The target was human mitochondrial mRNA pseudouridine synthase RPUSD3.

Target sequence: LGVRPVPEDAGFGTEARHQRQPRGSCQRSGPLGDQPFAGLLPKNLSREELVDALRAAVVDRKGPLVTLNKPQGLPVTGKPGELTLFSVLPELSQSLGLREQELQVVRASGKESSGLVLLSSCPQTASRLQKYFTHARRAQRPTATYCAVTDGIPAASEGKIQAALKLEHIDGVNLTVPVKAPSRKDILEGVKKTLSHFRVVATGSGCALVQLQPLTVFSSQLQVHMVLQLCPVLGDHMYSARVGTVLGQRFLLPAENNKPQRQVLDEALLRRLHLTPSQAAQLPLHLHLHRLLLPGTRARDTPVELLAPLPPYFSRTLQCLGLRLQ

Starting nanobody, numbered sequentially along the chain: EVQLVESGGGLVKPGGSLRLSCAASYVTFSKTAAAWFRQAPGKEREFVSAISWTGDTLYARSVKGRFTISRDNAKNSLYLQMNSLRAEDTAVYYCAAEPNLVEFYDAHLYDYWGQGTLVTVSS

The predicted pose of the binder on its target:
């Protein structure tokens, strides 16, 4: 597969190129008229506009495989009639010249994240890849690497996060809840031990750029794993309120604080991001499926790497915070 | 341990109907994502239909309008009503469940599977 990396701001010689003035470009998010979160889907997107956006989001085509960089907030599946990735696959297939071939979703980042989606026009290829991902997961061999910006810096520069997680349905919303001592009822209701690896790539301004590799599958596990590290993902309006602060010390708050709330950022961080509190309440989730490993053509071939460039709002955040993907 | 047992397969003529059932033990379907997959002879397993634990449904294009997925929480059972059956619907049908998924239909995300029930559509 062809890797077409979108240069990070560091790839353009960030310090040298921005000798004009540091942070000048990212603070253009002044008062109400500015759009600091470039690259987000419009709220009232038409079906045709979604197909056009997805066609523009193709980052690689090789044989039957089509790789997308999915925008944040696009659900993969949903209710009948709802605009989702799945719902527009026929139109996308036709627009890519695959008219009689059905595109299948092989792997996708979830609604709340952005990044890699792998599609196949060939059922045999889709099946082979699905078996590969299943075997890798069961062998605890990571195939996916996410990038995240966190509010807070993990105490260790790398490590593992393990947690028993359960889905709860609260006020019409599915929420992921950690469970310390799962009961037999919890197990019957699908509590699962989860595992991810993390590595801090860069730190700055009280934030970290973190790579996350899930080794298990569970809804929202990476967001909750970072909450358990007291370092919520930036733009996490579902779980960040579970981290409280008293006298500069962070705590996990009791289970009764499981309700989603808009993330609150401290004043220093707002200044560095050039955001008002109102704008910060609209931050997109900074969780991006950046890298995916695929098997080679033959079983013994070297794995192939797929990359999805960081979204514009993600890159802006990195620039404002002085973080670089190295 | 979670067990899923399919039933209701059989031989049917084109244009006919069948209703598949999947009974679950040691998992509560009302709190799971559940799905049907199928595998035709000599072909790869493919997605047929899924239902989220909030009741939202999803269908493969090849079966949309002909198949209906449903769940009976009181009986802890998943169903697939198959109408207007065609020869290409001949396959072993599998029930799958994953309590930690809400929106995914990808086979590699489902940990729990039944043994399958054969549906044959022929004249």
């Amino acid at each position: 597969l062809g890797v077409r990396p979108v240069p990070e701001d560091a790839g353009f010689g960030t310090e040298a190129r921005h000798q004009r003035q540091p942070r000048g470009s990212c603070q253009r998010s002044g008062p109400l008229g500015d759009q600091p979160f470039a690259g987000l889907l419009p709220k009232n997107l038409s079906r045709e506009e979604l197909v056009d956006a997805l066609r523009a989001a193709v980052v690689d085509r090789k044989g039957p495989l089509v790789t997308l960089n999915k925008p944040q907030g696009l659900p993969v599946t949903g209710k009948p009639g709802e605009l989702t990735l799945f719902s527009v696959l026929p139109e996308l297939s036709q627009s890519l010249g695959l008219r009689e071939q059905e595109l299948q979703v092989v792997r996708a980042s979830g609604k709340e994240s952005s990044g890699l989606v792998l599609l196949s026009s060939c059922p045999q290829t889709a099946s082979r890849l699905q078996k590969y991902f299943t075997h890798a997961r069961r062998a605890q061999r990571p195939t996916a690497t996410y990038c995240a910006v966190t509010d807070g810096i993990p105490a260790a520069s790398e490590g593992k996060i393990q947690a028993a997680l359960k889905l709860e349905h609260i006020d019409g919303v599915n929420l992921t809840v950690p469970v310390k001592a799962p009961s037999r009822k919890d197990i019957l209701e699908g509590v699962k031990k989860t595992l991810s690896h993390f590595r801090v790539v860069a730190t700055g301004s009280g934030c970290a750029l973190v790579q996350l590799q899930p080794l298990t599958v569970f809804s929202s596990q990476l967001q909750v794993h970072m909450v358990l590290q007291l370092c919520p993902v930036l733009g996490d309006h579902m779980y960040s309120a579970r981290v409280g602060t008293v006298l500069g010390q962070r705590f996990l708050l009791p289970a009764e604080n499981n309700k989603p709330q808009r993330q609150v950022l401290d004043e220093a961080l707002l200044r560095r991001l050039h955001l008002t509190p109102s704008q910060a309440a609209q931050l997109p989730l900074h969780l991006h499926l950046h890298r995916l490993l695929l098997p080679g053509t033959r079983a013994r071939d070297t794995p192939v790497e797929l990359l999805a460039p960081l979204p514009p709002y993600f890159s802006r955040t990195l620039q404002c915070l002085g973080l670089r993907l190295q | 341990e979670v067990q899923l047992v399919e039933s209701g397969g059989g031989l049917v003529k084109p244009g006919g109907s069948l209703r598949l059932s999947c009974a679950a033990s040691y998992v509560t379907f009302s709190k799971t994502a559940a799905a049907w997959f199928r595998q035709a002879p000599g072909k790869e397993r493919e997605f047929v239909s899924a239902i989220s634990w909030t009741g939202d449904t999803l269908y493969a294009r090849s079966v949309k309008g002909r198949f209906t997925i449903s769940r009976d929480n009181a009986k802890n059972s998943l169903y697939l009503q198959m109408n207007s059956l065609r020869a290409e619907d001949t396959a072993v049908y599998y029930c799958a469940a994953e309590p930690n998924l809400v929106e995914f239909y990808d086979a590699h995300l489902y940990d729990y599977w039944g043994q399958g029930t054969l549906v044959t559509v022929s004249s």

Every structure and outcome here reflects a computed view of the interface, and none was measured at the bench.

The first design combined Tyr26Gly + Val102Asp. The binder's Tyr26, in CDR1, had grazed target Leu188, while Val102, in CDR3, had only brushed target Leu167, Asn174 and Ser219. The variant showed far better predicted binding and became the current lead. Gly26 stayed at the fringe, whereas Asp102 pressed against target Ser219 and hydrogen-bonded to it. That closer contact may have helped, but the substitutions arrived together, so neither could take the credit alone.

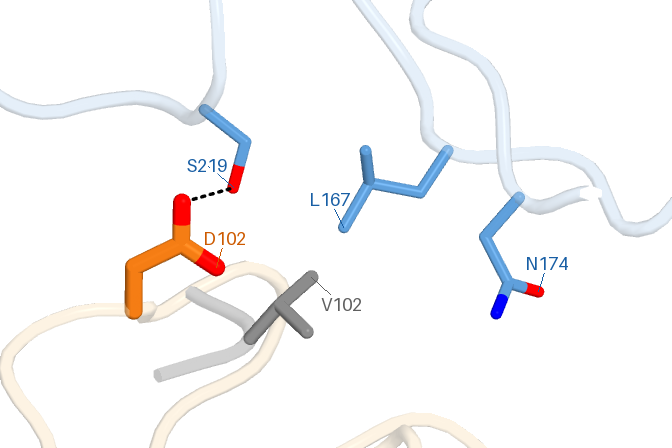
Val102Asp is shown near target Leu167, Asn174 and Ser219, with the old side chain gray, the new one orange and target residues blue. The close-ups each come from a single predicted structure, whose polar contacts are dashed; the discussion ignores those that don't recur across predictions.

The binder was next changed by Trp53Tyr, in CDR2, where tryptophan had rested against target Leu167 and Asn174. No net effect on modelled binding followed, and the current lead stood. Tyrosine kept both contacts and added a hydrogen bond to target Ser219. Either aromatic ring seemed able to cover this patch, with little gained from the extra bond.

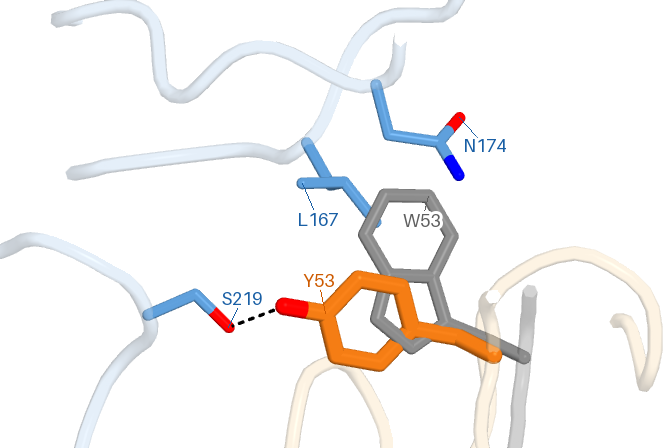
Trp53Tyr is shown with target Leu167, Asn174 and Ser219.

Asp102His replaced the CDR3 aspartate that bonded to target Ser219. For predicted binding it was inconsequential, and Asp102 stayed. Histidine still lay against the serine but made no hydrogen bond, suggesting that neither that bond nor the negative charge was essential here.

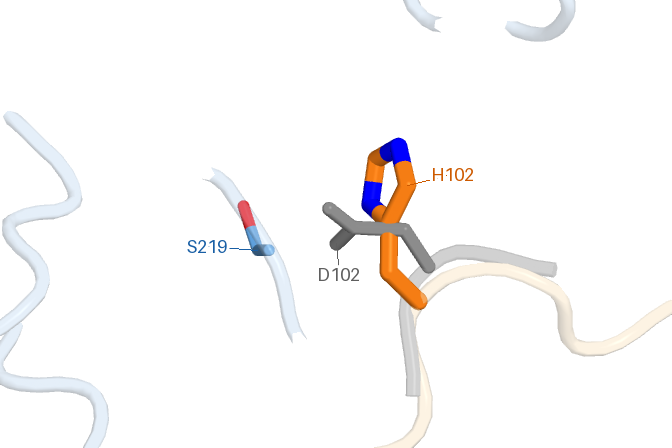
Asp102His is shown beside target Ser219.

Leu58Val shortened a CDR2 side chain that touched target Phe86. It was predicted to leave binding about the same and was not kept. Valine contacted both Thr77 and Phe86 of the target, so a smaller hydrophobic residue apparently served as well as leucine.

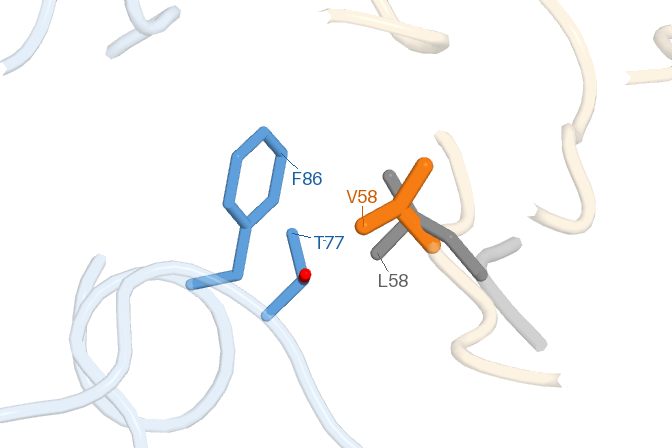
Leu58Val is shown with target Thr77 and Phe86.

Leu58Tyr exchanged the same leucine, beside target Phe86, for a larger aromatic residue. This variant showed slightly better computed binding and became the current lead. Tyr58 lay against target Gly78 and hydrogen-bonded to its backbone, while binder Phe104 took up contact with Phe86. A side chain that could reach this target loop and offer a polar group probably suited its exposed backbone.

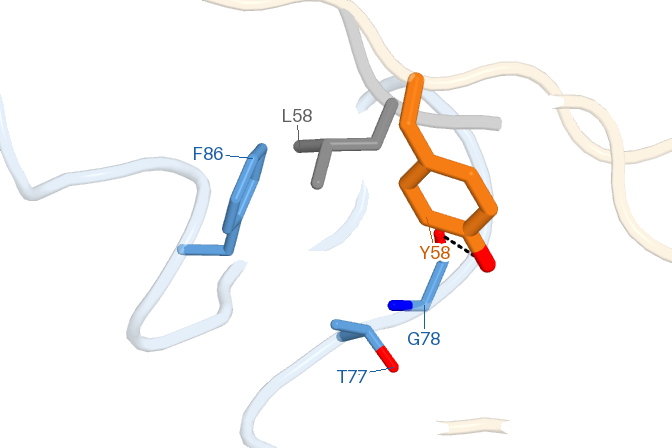
Leu58Tyr is shown with target Thr77, Gly78 and Phe86.

The binder was then changed by Asp106His, in CDR3, where aspartate had leaned on target Gln130. A large impairment of predicted binding followed, and Asp106 was retained. Histidine nevertheless touched target Val105, Val106 and Gln130, hydrogen-bonding to Gln130 and the Val105 backbone. Elsewhere, binder Phe104 lost target Thr77 and Phe86. Removing a negative charge from a region with several basic target residues may have cost more than the added contacts repaid.

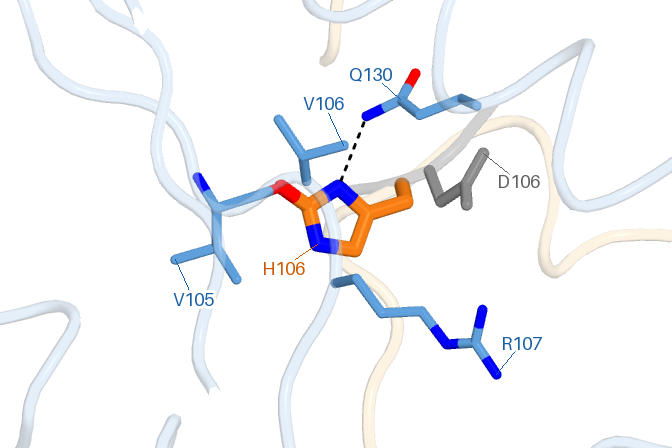
Asp106His is shown with target Val105, Val106, Arg107 and Gln130.

Asp56Tyr replaced a CDR2 aspartate that sat against target Lys79 and Pro80. For modelled binding it was very harmful, and the design was set aside. Tyrosine contacted target Gly78 and Lys79, but the binder shifted position. Its Tyr58 lost the bond to the Gly78 backbone, and its Glu98 lost a salt bridge to target Lys192. A bulky, neutral ring probably fitted this lysine-bearing loop less well than a small acid.

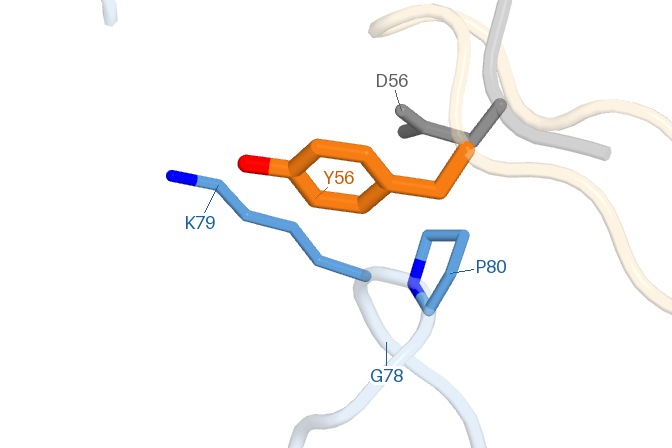
Asp56Tyr is shown with target Gly78, Lys79 and Pro80.

Thr32His altered a CDR1 residue that had no consistent contact with the target. It was predicted to strengthen binding, and this design became the current lead. His32 only skimmed target Leu188 and Gly190, which hardly explained the gain. The effect may have been indirect, since binder Trp53, Tyr58 and Asn100 picked up contacts with target Glu168, Pro80 and Phe218, respectively, although other contacts were lost.

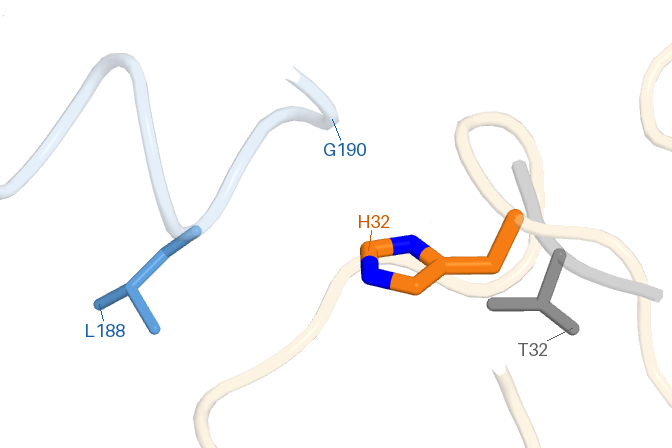
Thr32His is shown with target Leu188 and Gly190.

Asn100Glu + Asp111Gln changed two CDR3 residues. Asn100 had touched target Leu167 and Phe218, and Asp111 had formed a salt bridge with target Arg138. The variant showed essentially unchanged predicted binding and was not carried forward. Glu100 kept the asparagine's contacts and bonded to the backbone of target Ser219, while Gln111 made no lasting contact. A gain may have offset a loss, or both substitutions may have mattered little.

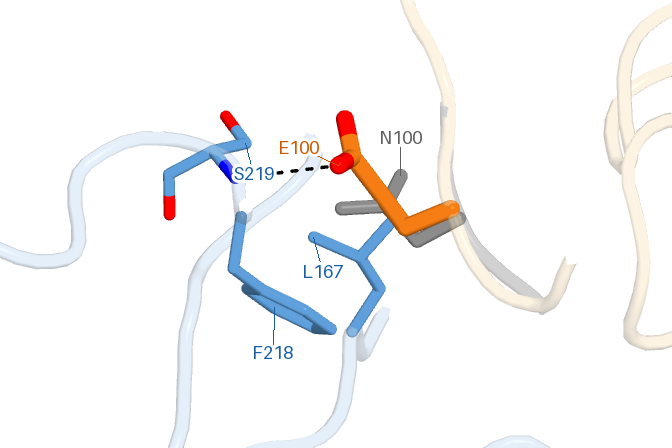
Asn100Glu is shown with target Leu167, Phe218 and Ser219.

Another design changed the binder by Val27Leu + Tyr58Gln. Val27, in CDR1, had grazed target Leu188, while Tyr58 had touched target Pro80 and bonded to the Gly78 backbone. No net effect on computed binding followed, so the current lead remained. Leu27 was similarly peripheral, and Gln58 preserved the backbone bond without the Pro80 contact. That bond, shared by tyrosine and glutamine but unavailable to leucine and valine side chains, may have mattered more than the ring.

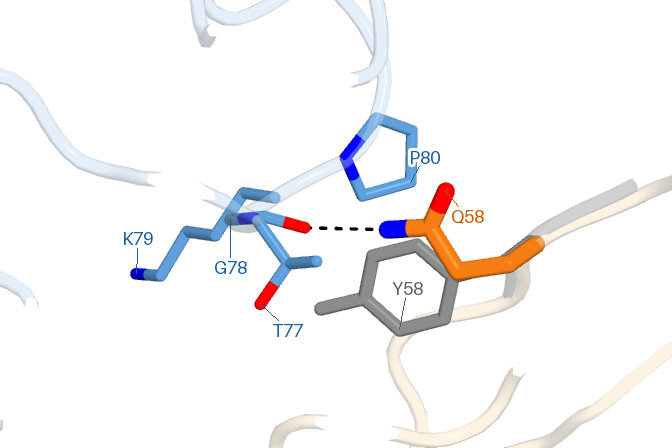
Tyr58Gln is shown with target Thr77, Gly78, Lys79 and Pro80.

Asp106Thr put a small, neutral residue in place of the CDR3 aspartate next to target Gln130. For predicted binding it was severely harmful, and it was dropped. Threonine still touched Gln130, though binder Tyr58 lost its Gly78 backbone bond and its contact with target Pro80. Local contacts did not explain the decline. With histidine and threonine both faring badly, the missing negative charge was a plausible common cause, even though Asp106 showed no salt bridge.

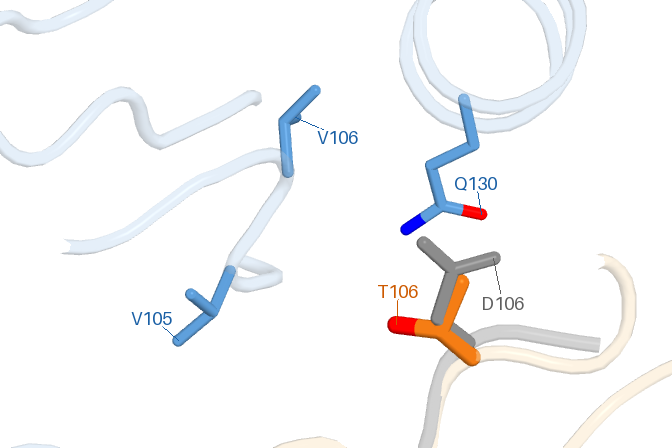
Asp106Thr is shown with target Val105, Val106 and Gln130.

Asn100Gly + Leu109Glu, both in CDR3, replaced an asparagine lying against target Leu167 and Phe218 and a leucine lying against target Val217. The pair was predicted to strengthen binding and gave the new current lead. Gly100 formed a backbone-to-backbone hydrogen bond with target Ser219. Glu109 kept the Val217 contact and added a salt bridge to target Arg137. Glycine may have let the backbones settle together, and glutamate may have offered both a carbon stem for packing and a complementary charge, but their shares could not be separated.

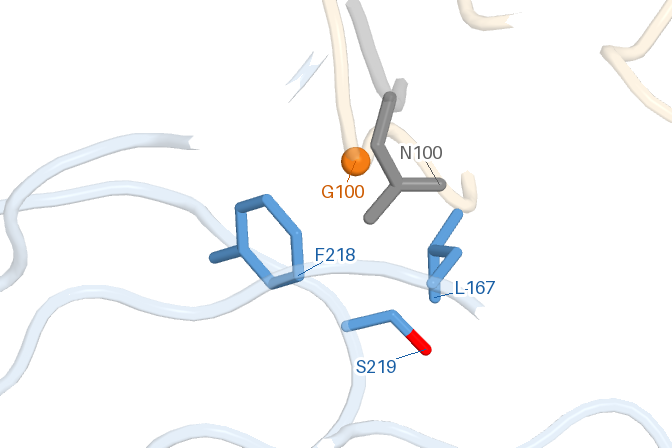
Asn100Gly is shown with target Leu167, Phe218 and Ser219.

His108Asn removed a CDR3 ring that lay along a target helix, touching Ser127, Gln130, Lys131 and Thr134. The variant showed about the same modelled binding, and His108 stayed. Asparagine kept only the Lys131 and Thr134 contacts, while binder Glu109 gained a hydrogen bond to Thr134. The ring's broader coverage therefore seemed dispensable.

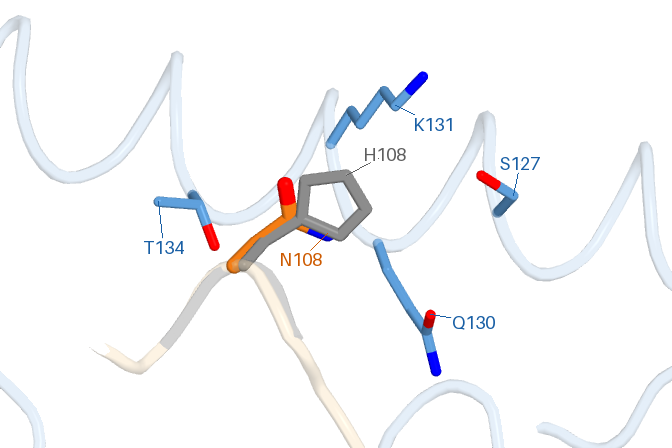
His108Asn is shown with target Ser127, Gln130, Lys131 and Thr134.

The binder was also changed by Glu109Arg, reversing the charge of the CDR3 residue that paired with target Arg137 and touched Val217. A slight impairment of predicted binding followed, and glutamate was retained. Arginine still reached Val217 but placed a positive charge near target Arg107 and Arg137. Repulsion in place of a salt bridge was the likely cost, perhaps softened by the preserved packing.

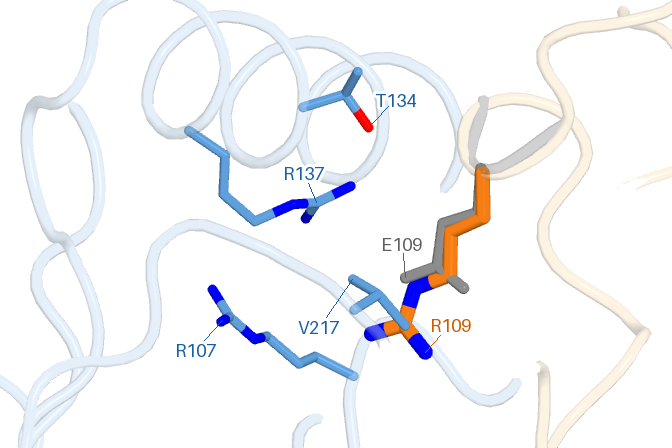
Glu109Arg is shown with target Arg107, Thr134, Arg137 and Val217.

The highest-ranked design in the series carried Tyr26Gly + Thr32His + Leu58Tyr + Asn100Gly + Val102Asp + Leu109Glu, and it was predicted to bind far better than the starting nanobody, with a confidently modelled interface.

Final sequence: EVQLVESGGGLVKPGGSLRLSCAASGVTFSKHAAAWFRQAPGKEREFVSAISWTGDTYYARSVKGRFTISRDNAKNSLYLQMNSLRAEDTAVYYCAAEPGLDEFYDAHEYDYWGQGTLVTVSS

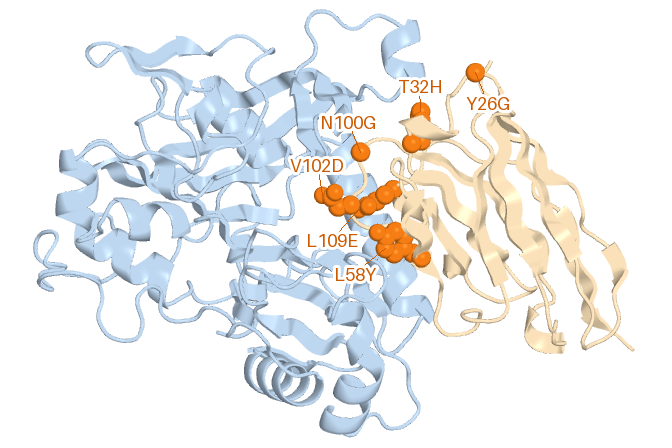
The whole final complex is shown with the target pale blue, the binder pale orange and the side chains that differ from the start as orange spheres.

For this target, the predictions favored an acidic CDR3 facing a basic surface. Binder Glu98, Glu109 and Asp111 paired with target Lys192, Arg137 and Arg138, respectively, although the Asp111 bridge could be lost in designs that ranked about the same. Aspartate was strongly preferred at binder position 106. Beside target Ser219, the best design used the backbone of Gly100, and position 102 accepted aspartate or histidine. Position 108 accepted histidine or asparagine against the target helix.

In the binder's CDR2, the predictions favored a small acid at 56 and, mildly, a hydrogen-bonding side chain at 58 to engage the target loop from Thr77 to Pro80. Either aromatic residue tried at 53 covered target Leu167 and Asn174, and in CDR1 histidine was preferred to threonine at 32. The substitutions to avoid, by these predictions, were those that replaced Asp106, put a bulky neutral ring at 56 or, less seriously, placed a positive charge at 109.